Target, the chaperone FimC from Enterobacteriaceae: MQSWTDTGDGKTRGPFIVTPPLFRLDAQKEQSLRISWTGAAVAEDRESLFYLNVRTIPATPKDDEEKNILKLIFKTRLKLFFRPKNLDGTPAEACKNLQFQRHGSAISITNNAAFYVVFDSLLLGSTPVPKADMVAPKSTVQIEIPSTAAARNVNWHCITDYGNASEKFEARSQ

Starting nanobody: QVQLVESGGGLVQVGGSLRLSCVVSGSIFSDYLVGWYRQAPGKRREMVADIYHDGGTLYAGSVKGRFTISRDNAKKTSYLQMNNVKPEDTGVYYCRLLGYDEYWGQGTQVTVSS

Co-folded model of the target and the binder:
């Protein structure tokens, strides 16, 4: 098994070291990974997003006679948030205070807070918006909406710091 | 016992080039991140570049495109190639090993003159 972090582009390393970086994991066994910030500069006024990767490494055959062996590679990729101390507001306030604006076949979602907002759900009336994943700090995303979504009311839940769904929030898109 | 010795520092003109070396003695190197840090007089020590055990790199924004970090695991050595140097690059440059433990070198002075 290999472990490392990246910035989301698949090639630039995140400012973390993961120990151990290479390990064997047998069936029914566990391995703890330590993720440590290296001290490299990161934005101080907002959360930053990185990714933790864990990948299997296929065994090298001892001889060439085992040509019919299927080799499987599994990669687990998790969001890794770096949260500076003393950011203004809270993650819950960031979720609550999202702004929605409708532009014909699209909706703009603005996050003015210093925290990532990760959706558990987002609906226009009763119509799900499944392409909504998250909104970066101090950013706006524009998402195409289903042609059947006529309602102006928006309701959503966020994923909290504890991995569960937040309370429901509602707003009217402008 | 693990020791880090930096070399290759000195005087360099603005726009010039310099190559720093960090040689590691002892039994560790291959599984460790190697970092280069610098400290100007009256300023905090700052990261310049990191190179991971597998060759992945990270650079400070102020040096990206001008500096290149590399490593040779067989020689237990890291290099920092400094190109197109600026006055702001003046300082003491330190080598760092980071893994299960953390180790620092004694540093090498780089002075950029006009």
């Amino acid at each position: 098994m290999q472990s490392w972090t990246d910035t989301g582009d698949g090639k630039t390393r995140g400012p973390f070291i993961v120990t151990p970086p290479l390990f064997r994991l047998d069936a029914q066994k566990e391995q703890s990974l330590r993720i440590s910030w290296t001290g490299a500069a990161v934005a101080e006024d907002r959360e930053s997003l990185f990714y933790l990767n864990v990948r299997t490494i296929p065994a090298t055959p001892k001889d060439d006679e085992e040509k019919n062996i299927l080799k499987l590679i599994f990669k687990t990729r998790l969001k890794l948030f770096f949260r500076p101390k003393n950011l203004d507001g809270t993650p819950a306030e960031a979720c609550k205070n999202l702004q929605f604006q409708r532009h014909g076949s699209a909706i703009s979602i603005t996050n003015n807070a210093a925290f990532y907002v990760v959706f558990d759900s987002l609906l226009l009336g009763s119509t799900p918006v499944p392409k909504a994943d998250m909104v970066a700090p101090k950013s706006t995303v524009q998402i195409e909406i289903p042609s059947t979504a006529a309602a102006r009311n928006v309701n959503w839940h966020c994923i909290t710091d504890y991995g569960n769904a937040s309370e429901k929030f509602e707003a009217r898109s402008q | 016992q693990v020791q880090l010795v930096e070399s290759g520092g000195g005087l360099v003109q603005v726009g010039g080039s310099l190559r720093l070396s960090c040689v590691v003695s002892g039994s560790i190197f291959s599984d460790y991140l190697v970092g280069w840090y610098r400290q100007a007089p009256g300023k905090r020590r700052e990261m310049v570049a990191d190179i991971y055990h597998d060759g992945g790199t990270l650079y400070a924004g102020s040096v990206k495109g001008r500096f290149t970090i590399s490593r040779d695991n067989a020689k237990k050595t890291s290099y920092l190639q400094m190109n197109n140097v600026k006055p702001e690059d003046t300082g003491v440059y330190y080598c760092r090993l980071l893994g299960y433990d953390e180790y620092w070198g004694q540093g090498t002075q780089v002075t950029v003159s006009s």

The site on FimC combines strand residues Phe16, Ile17, Thr19, Arg34, Ser36 and Trp37 with loop residues Arg13 to Pro15, Pro20, Pro21, Ser32 and Thr38 to Ala40. The starting nanobody meets it with CDR2, CDR3 and framework residues Tyr37 and Met47. All edits are to the nanobody, and numbering runs sequentially along each chain, without an antibody scheme. Every structure and outcome here is computed, and none has been measured in an experiment.

## Mutant 1: positions 54, 56 and 96

The edits are Asp54 to Ser, Gly56 to Ala and Arg96 to Asp. Asp54 forms a salt bridge with FimC Arg13, which Gly56 grazes, and Arg96 hydrogen-bonds to the backbone of FimC Thr38.

The mutant underperforms the start in silico, so the start remains the working design. No reliable pose emerges. Losing either polar link could be responsible, but the edits cannot be separated.

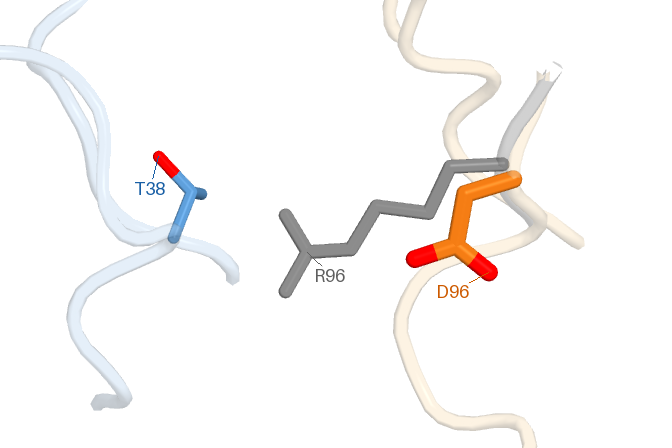
Arg96 to Asp near FimC Thr38, overlaid on the earlier pose, with the old side chain gray, the new one orange and the target blue. Only one of the repeated predictions is pictured each time, with dashes for its possible hydrogen bonds; the discussion ignores those that don't recur across predictions.

## Mutant 2: position 54

Asp54 to Gly removes the CDR2 carboxylate that pairs with FimC Arg13.

This edit underperforms the working design and is dropped. The nanobody can no longer be placed with confidence. The salt bridge probably helps anchor CDR2, although glycine may also loosen the loop.

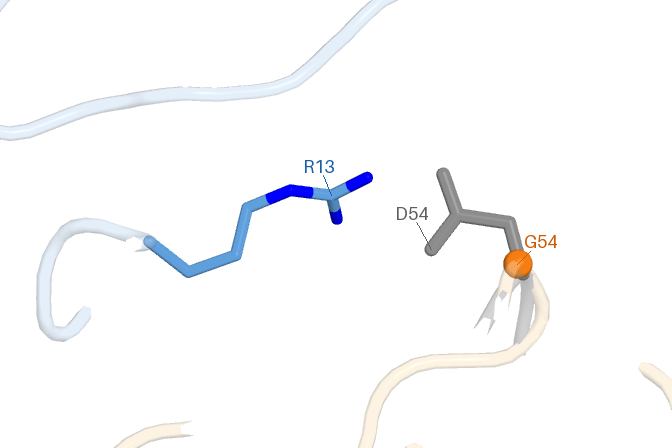
Asp54 to Gly beside FimC Arg13, overlaid on the earlier pose.

## Mutant 3: positions 52, 53 and 56

CDR2 takes Tyr52 to Phe, His53 to Tyr and Gly56 to Pro. Tyr52 lies against FimC Arg13 and Phe16 and hydrogen-bonds to the target backbone at Gly14 and Phe16. His53 rests on FimC Pro21, and Gly56 just reaches FimC Arg13.

In silico the combination outperforms the start and becomes the working design. Phe52 gives up the hydrogen bonds, keeps the packing and adds FimC Ile17. Tyr53 stays on FimC Pro21, while Pro56 settles against FimC Arg13. Better nonpolar contact and a stiffer loop are plausible reasons, with no single edit taking the credit.

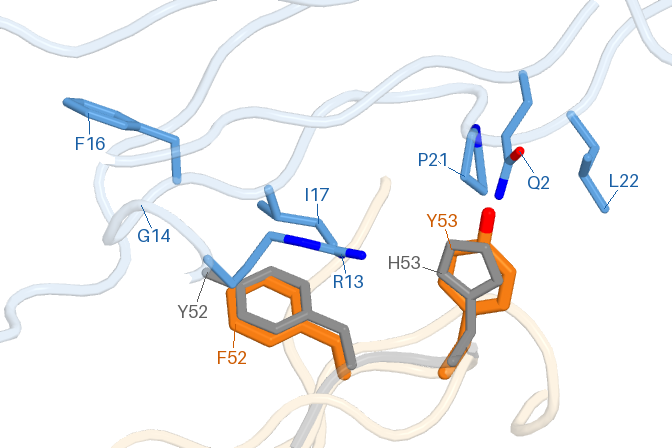
Tyr52 to Phe and His53 to Tyr among FimC Arg13, Gly14, Phe16, Ile17 and Pro21.

## Mutant 4: positions 56 and 99

Pro56 to Ser is paired with Gly99 to Ser. The proline leans on FimC Arg13, and the glycine, in CDR3, makes a backbone hydrogen bond to FimC Arg34.

The pair underperforms by a wide margin and is set aside. With no dependable pose, the cause is uncertain: Ser56 may relax CDR2, or Ser99 may crowd CDR3.

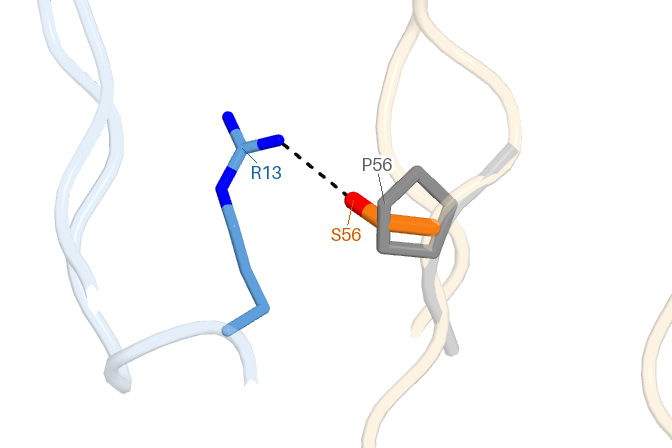
Pro56 to Ser next to FimC Arg13.

## Mutant 5: positions 52, 58 and 98

This mutant carries Phe52 to Asp, Leu58 to Gln and Leu98 to Ile. Phe52 covers FimC Arg13, Phe16 and Ile17. Leu58 touches FimC Pro15, and Leu98 in CDR3 meets FimC Ile17 and Thr38.

It heavily underperforms the working design, which stands. Its contacts cannot be read reliably. Two hydrophobic side chains become polar, and burying an aspartate beside FimC Phe16 and Ile17 would probably be costly even with an arginine nearby.

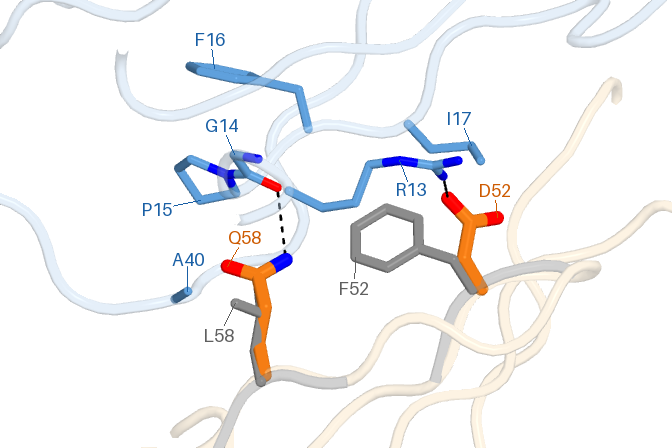
Phe52 to Asp and Leu58 to Gln with FimC Arg13, Pro15, Phe16 and Ile17.

## Mutant 6: positions 54, 56 and 100

Asp54 to Trp and Pro56 to Leu replace a salt bridge partner and a packing partner of FimC Arg13. Tyr100 to His changes a CDR3 residue that sits on FimC Thr19 and makes a backbone hydrogen bond to FimC Arg34.

The result underperforms badly in silico and is discarded. No convincing pose is found. Removing Asp54 already hurts in mutant 2, and the bulkier CDR2 residues or the smaller ring at 100 may add to the cost.

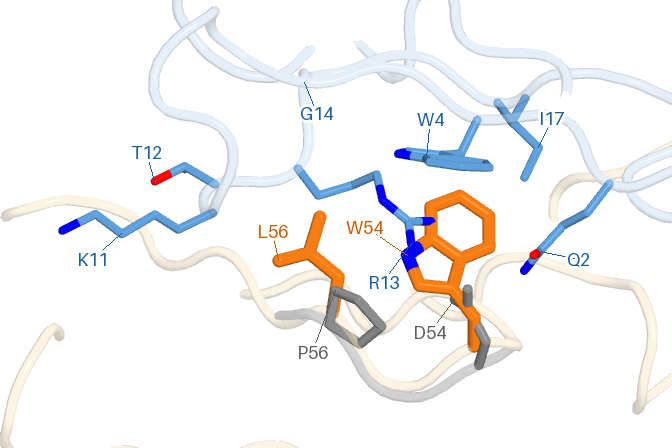
Asp54 to Trp and Pro56 to Leu, overlaid on the earlier pose, near FimC Trp4, Lys11 and Arg13.

## Mutant 7: position 100

The only edit is Tyr100 to Trp. The tyrosine's ring contacts FimC Thr19, and its backbone bonds to FimC Arg34.

Tryptophan outperforms tyrosine in silico and joins the working design. It keeps both contacts and also packs against FimC Arg34, probably because the broader indole can span the threonine and the arginine's long side chain. Elsewhere, nanobody Asp31, Leu33 and Met47 pick up FimC Pro21, Ile17 and Gly39 respectively, while Leu98 leaves FimC Thr38.

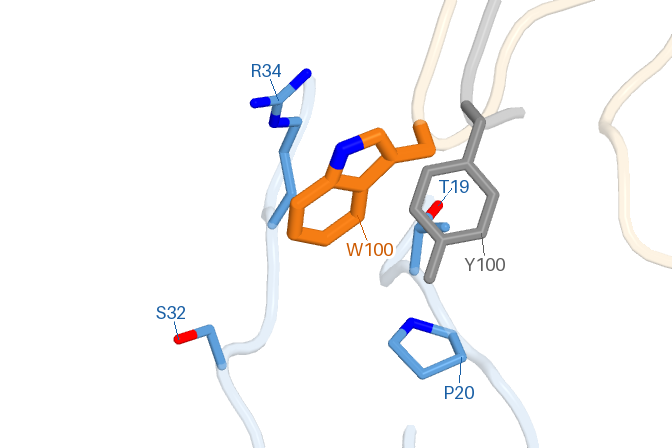
Tyr100 to Trp with FimC Thr19, Pro20, Ser32 and Arg34.

## Mutant 8: positions 52, 58 and 98

Here the edits are Phe52 to Glu, Leu58 to Pro and Leu98 to Met. Phe52 now contacts FimC Arg13, Phe16, Ile17 and Thr38. Leu58 lies on FimC Pro15 and Ala40, and Leu98 on FimC Ile17 and Ser36.

The mutant greatly underperforms and is not kept. Its placement is unresolved. As in mutant 5, a carboxylate at 52 likely suits the nonpolar patch poorly, and Pro58 could also distort the nanobody's backbone.

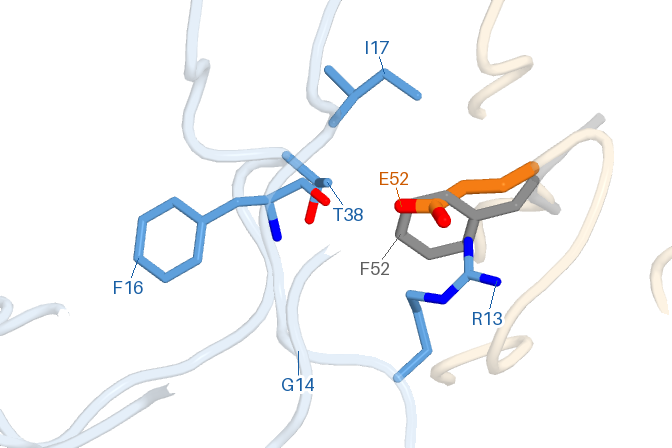
Phe52 to Glu, overlaid on the earlier pose, with FimC Arg13, Phe16, Ile17 and Thr38.

## Mutant 9: position 50

Asp50 to Glu adds one methylene to a CDR2 side chain that hydrogen-bonds to FimC Thr38.

Glutamate underperforms sharply, so aspartate stays. Glu50 keeps the bond and presses against that threonine, but the pose moves. Nanobody Met47, Phe52 and Leu58 lose FimC Gly39, Thr38 and Ala40 respectively. The extra length seems to push this target loop away from its other partners.

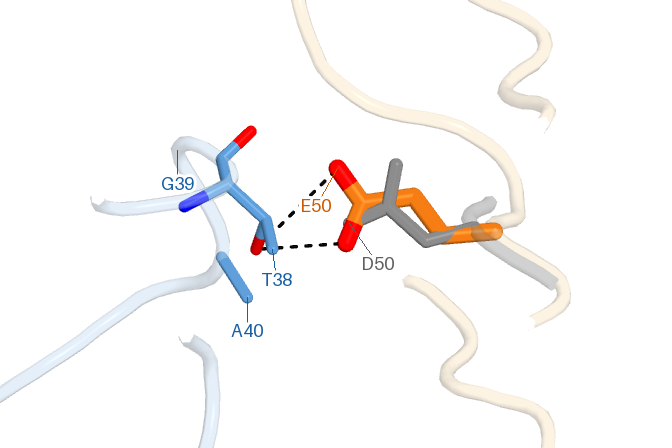
Asp50 to Glu beside FimC Thr38, Gly39 and Ala40.

## Mutant 10: positions 33, 52 and 98

Leu33 to Ile, Phe52 to Tyr and Leu98 to Tyr alter residues that converge on FimC Ile17. Leu33, in CDR1, also touches FimC Thr38. Phe52 reaches FimC Arg13, Phe16 and Thr38, and Leu98 meets FimC Ser36.

Together they underperform severely, leaving the working design unchanged. There is no trustworthy pose to inspect. Tyr52 is accommodated in the starting design, so altered branching at 33, bulk at 98 or their combined crowding may be the trouble.

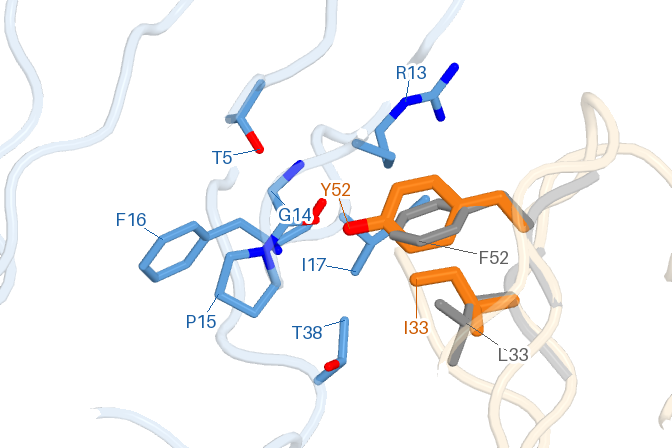
Phe52 to Tyr and Leu33 to Ile, overlaid on the earlier pose, around FimC Arg13, Phe16, Ile17 and Thr38.

## Mutant 11: positions 50, 53 and 98

The edits are Asp50 to Gly, Tyr53 to Ala and Leu98 to Pro. Asp50 bonds to FimC Thr38, Tyr53 rests on FimC Pro21, and Leu98 contacts FimC Ile17 and Ser36.

In silico this mutant falls far below the working design and is dropped. Gly50 and Ala53 make no consistent contact, and Pro98 only brushes FimC Ile17. Nanobody Met47 gains FimC Thr38, but Leu33 and Phe52 lose it, and Asp31 loses FimC Pro21. The smaller side chains probably leave the interface underfilled.

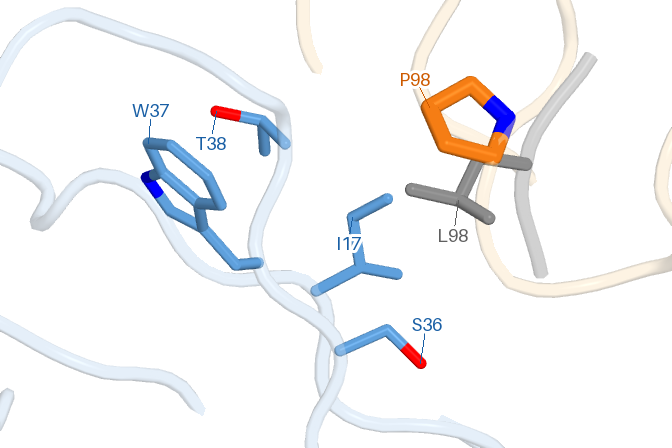
Leu98 to Pro with FimC Ile17, Ser36, Trp37 and Thr38.

## Mutant 12: position 99

Gly99 to Ser now appears alone. In the working design, the glycine skims FimC Thr19, Arg34 and Ser36.

Serine underperforms by a large margin, and glycine is retained. The prediction settles on no clear pose. Despite its faint contacts, glycine may allow a close approach or a backbone turn that a side chain prevents. This edit could also account for mutant 4.

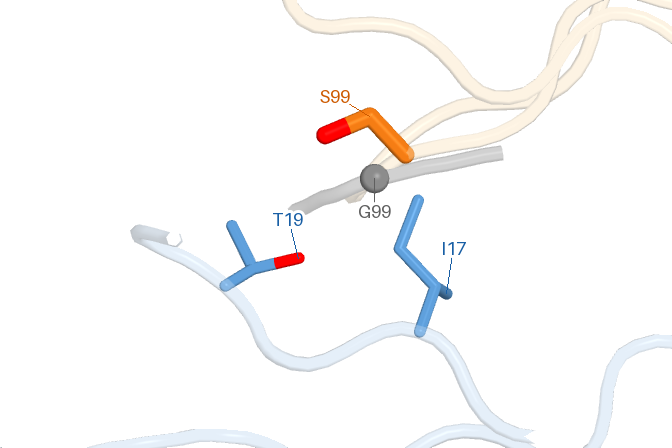
Gly99 to Ser near FimC Ile17 and Thr19.

## Mutant 13: positions 50 and 53

Asp50 to Ser shortens the side chain that bonds to FimC Thr38, and Tyr53 to Phe removes the hydroxyl from the ring on FimC Pro21.

The pair outperforms the working design in silico, and both edits carry forward. Ser50 only grazes FimC Thr38, and Phe53 remains on FimC Pro21. Nanobody Leu58 trades FimC Ala40 for Thr38, which Phe52 no longer touches. A smaller, neutral residue at 50 may let that loop sit more comfortably, but the contacts do not clearly explain the gain or assign it to either edit.

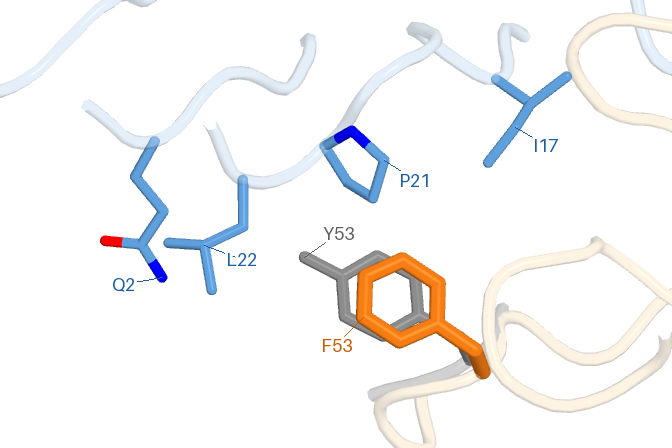
Tyr53 to Phe with FimC Gln2, Ile17, Pro21 and Leu22.

## Mutant 14: positions 53, 54 and 99

This mutant combines Phe53 to Trp, Asp54 to Tyr and Gly99 to Val. Phe53 lies on FimC Pro21, Asp54 pairs with FimC Arg13, and Gly99 lightly contacts FimC Thr19, Arg34 and Ser36.

It underperforms steeply and is set aside. No pose is credible. Mutants 2 and 12 make the edits at 54 and 99 likely causes, so Trp53 itself cannot be judged.

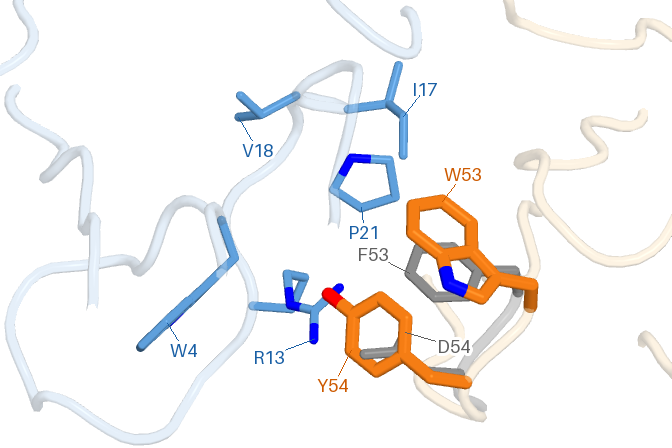
Asp54 to Tyr and Phe53 to Trp, overlaid on the earlier pose, near FimC Trp4, Arg13 and Pro21.

## Mutant 15: position 98

Leu98 to Tyr puts an aromatic ring where leucine meets FimC Ile17 and Ser36.

The mutant underperforms in silico, so leucine stays. Tyr98 keeps both contacts and adds a hydrogen bond to FimC Ser36, but nanobody Trp100 stops packing against FimC Arg34. The larger ring apparently disturbs its neighbor, at a cost the new bond does not repay.

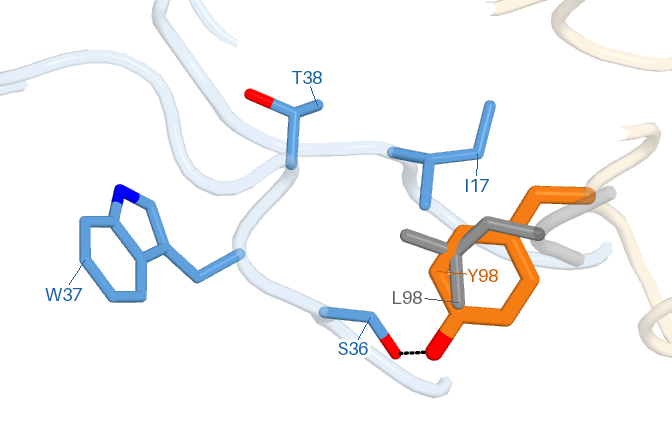
Leu98 to Tyr with FimC Ile17, Ser36, Trp37 and Thr38.

## The resulting design

Mutant 13 is the best overall and far outperforms the start in silico, with a confidently predicted interface. It carries Asp50 to Ser, Tyr52 to Phe, His53 to Phe, Gly56 to Pro and Tyr100 to Trp.

Final nanobody: QVQLVESGGGLVQVGGSLRLSCVVSGSIFSDYLVGWYRQAPGKRREMVASIFFDGPTLYAGSVKGRFTISRDNAKKTSYLQMNNVKPEDTGVYYCRLLGWDEYWGQGTQVTVSS

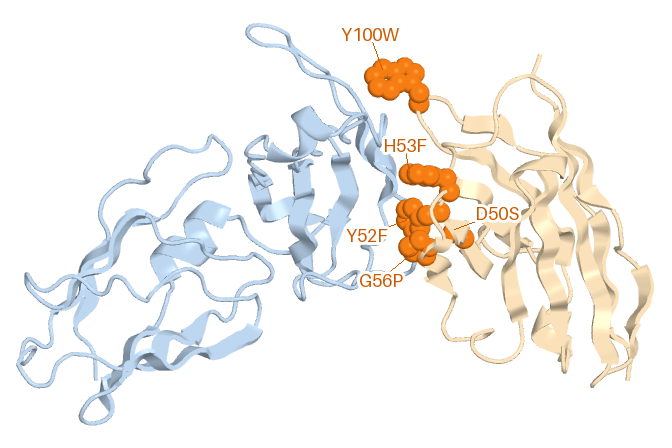
The final complex, with FimC pale blue, the nanobody pale orange and side chains that differ from the start as orange spheres.

The predictions favor a hydrophobic center, with nanobody Leu33, Phe52 and Leu98 around FimC Ile17. In CDR2 they favor an aspartate at 54 to pair with FimC Arg13. In CDR3 they favor glycine at 99 and a broad aromatic ring at 100 across FimC Thr19 and Arg34. Phe52, Pro56 against FimC Arg13, Phe53 on FimC Pro21 and the small Ser50 are supported only in combination. The FimC loop from Thr38 to Ala40 is held by nonpolar Met47 and Leu58 and by hydrogen bonds from Tyr37 and Arg96 to its backbone, though none of these nanobody residues is edited alone.

The predictions disfavor removing the acid at 54, adding a side chain at 99, lengthening 50 to glutamate and enlarging 98 to tyrosine. Combined edits also argue against an acid at 52 and against shrinking several contact residues at once. An added contact appears to help predicted binding here only when the neighboring packing largely survives it.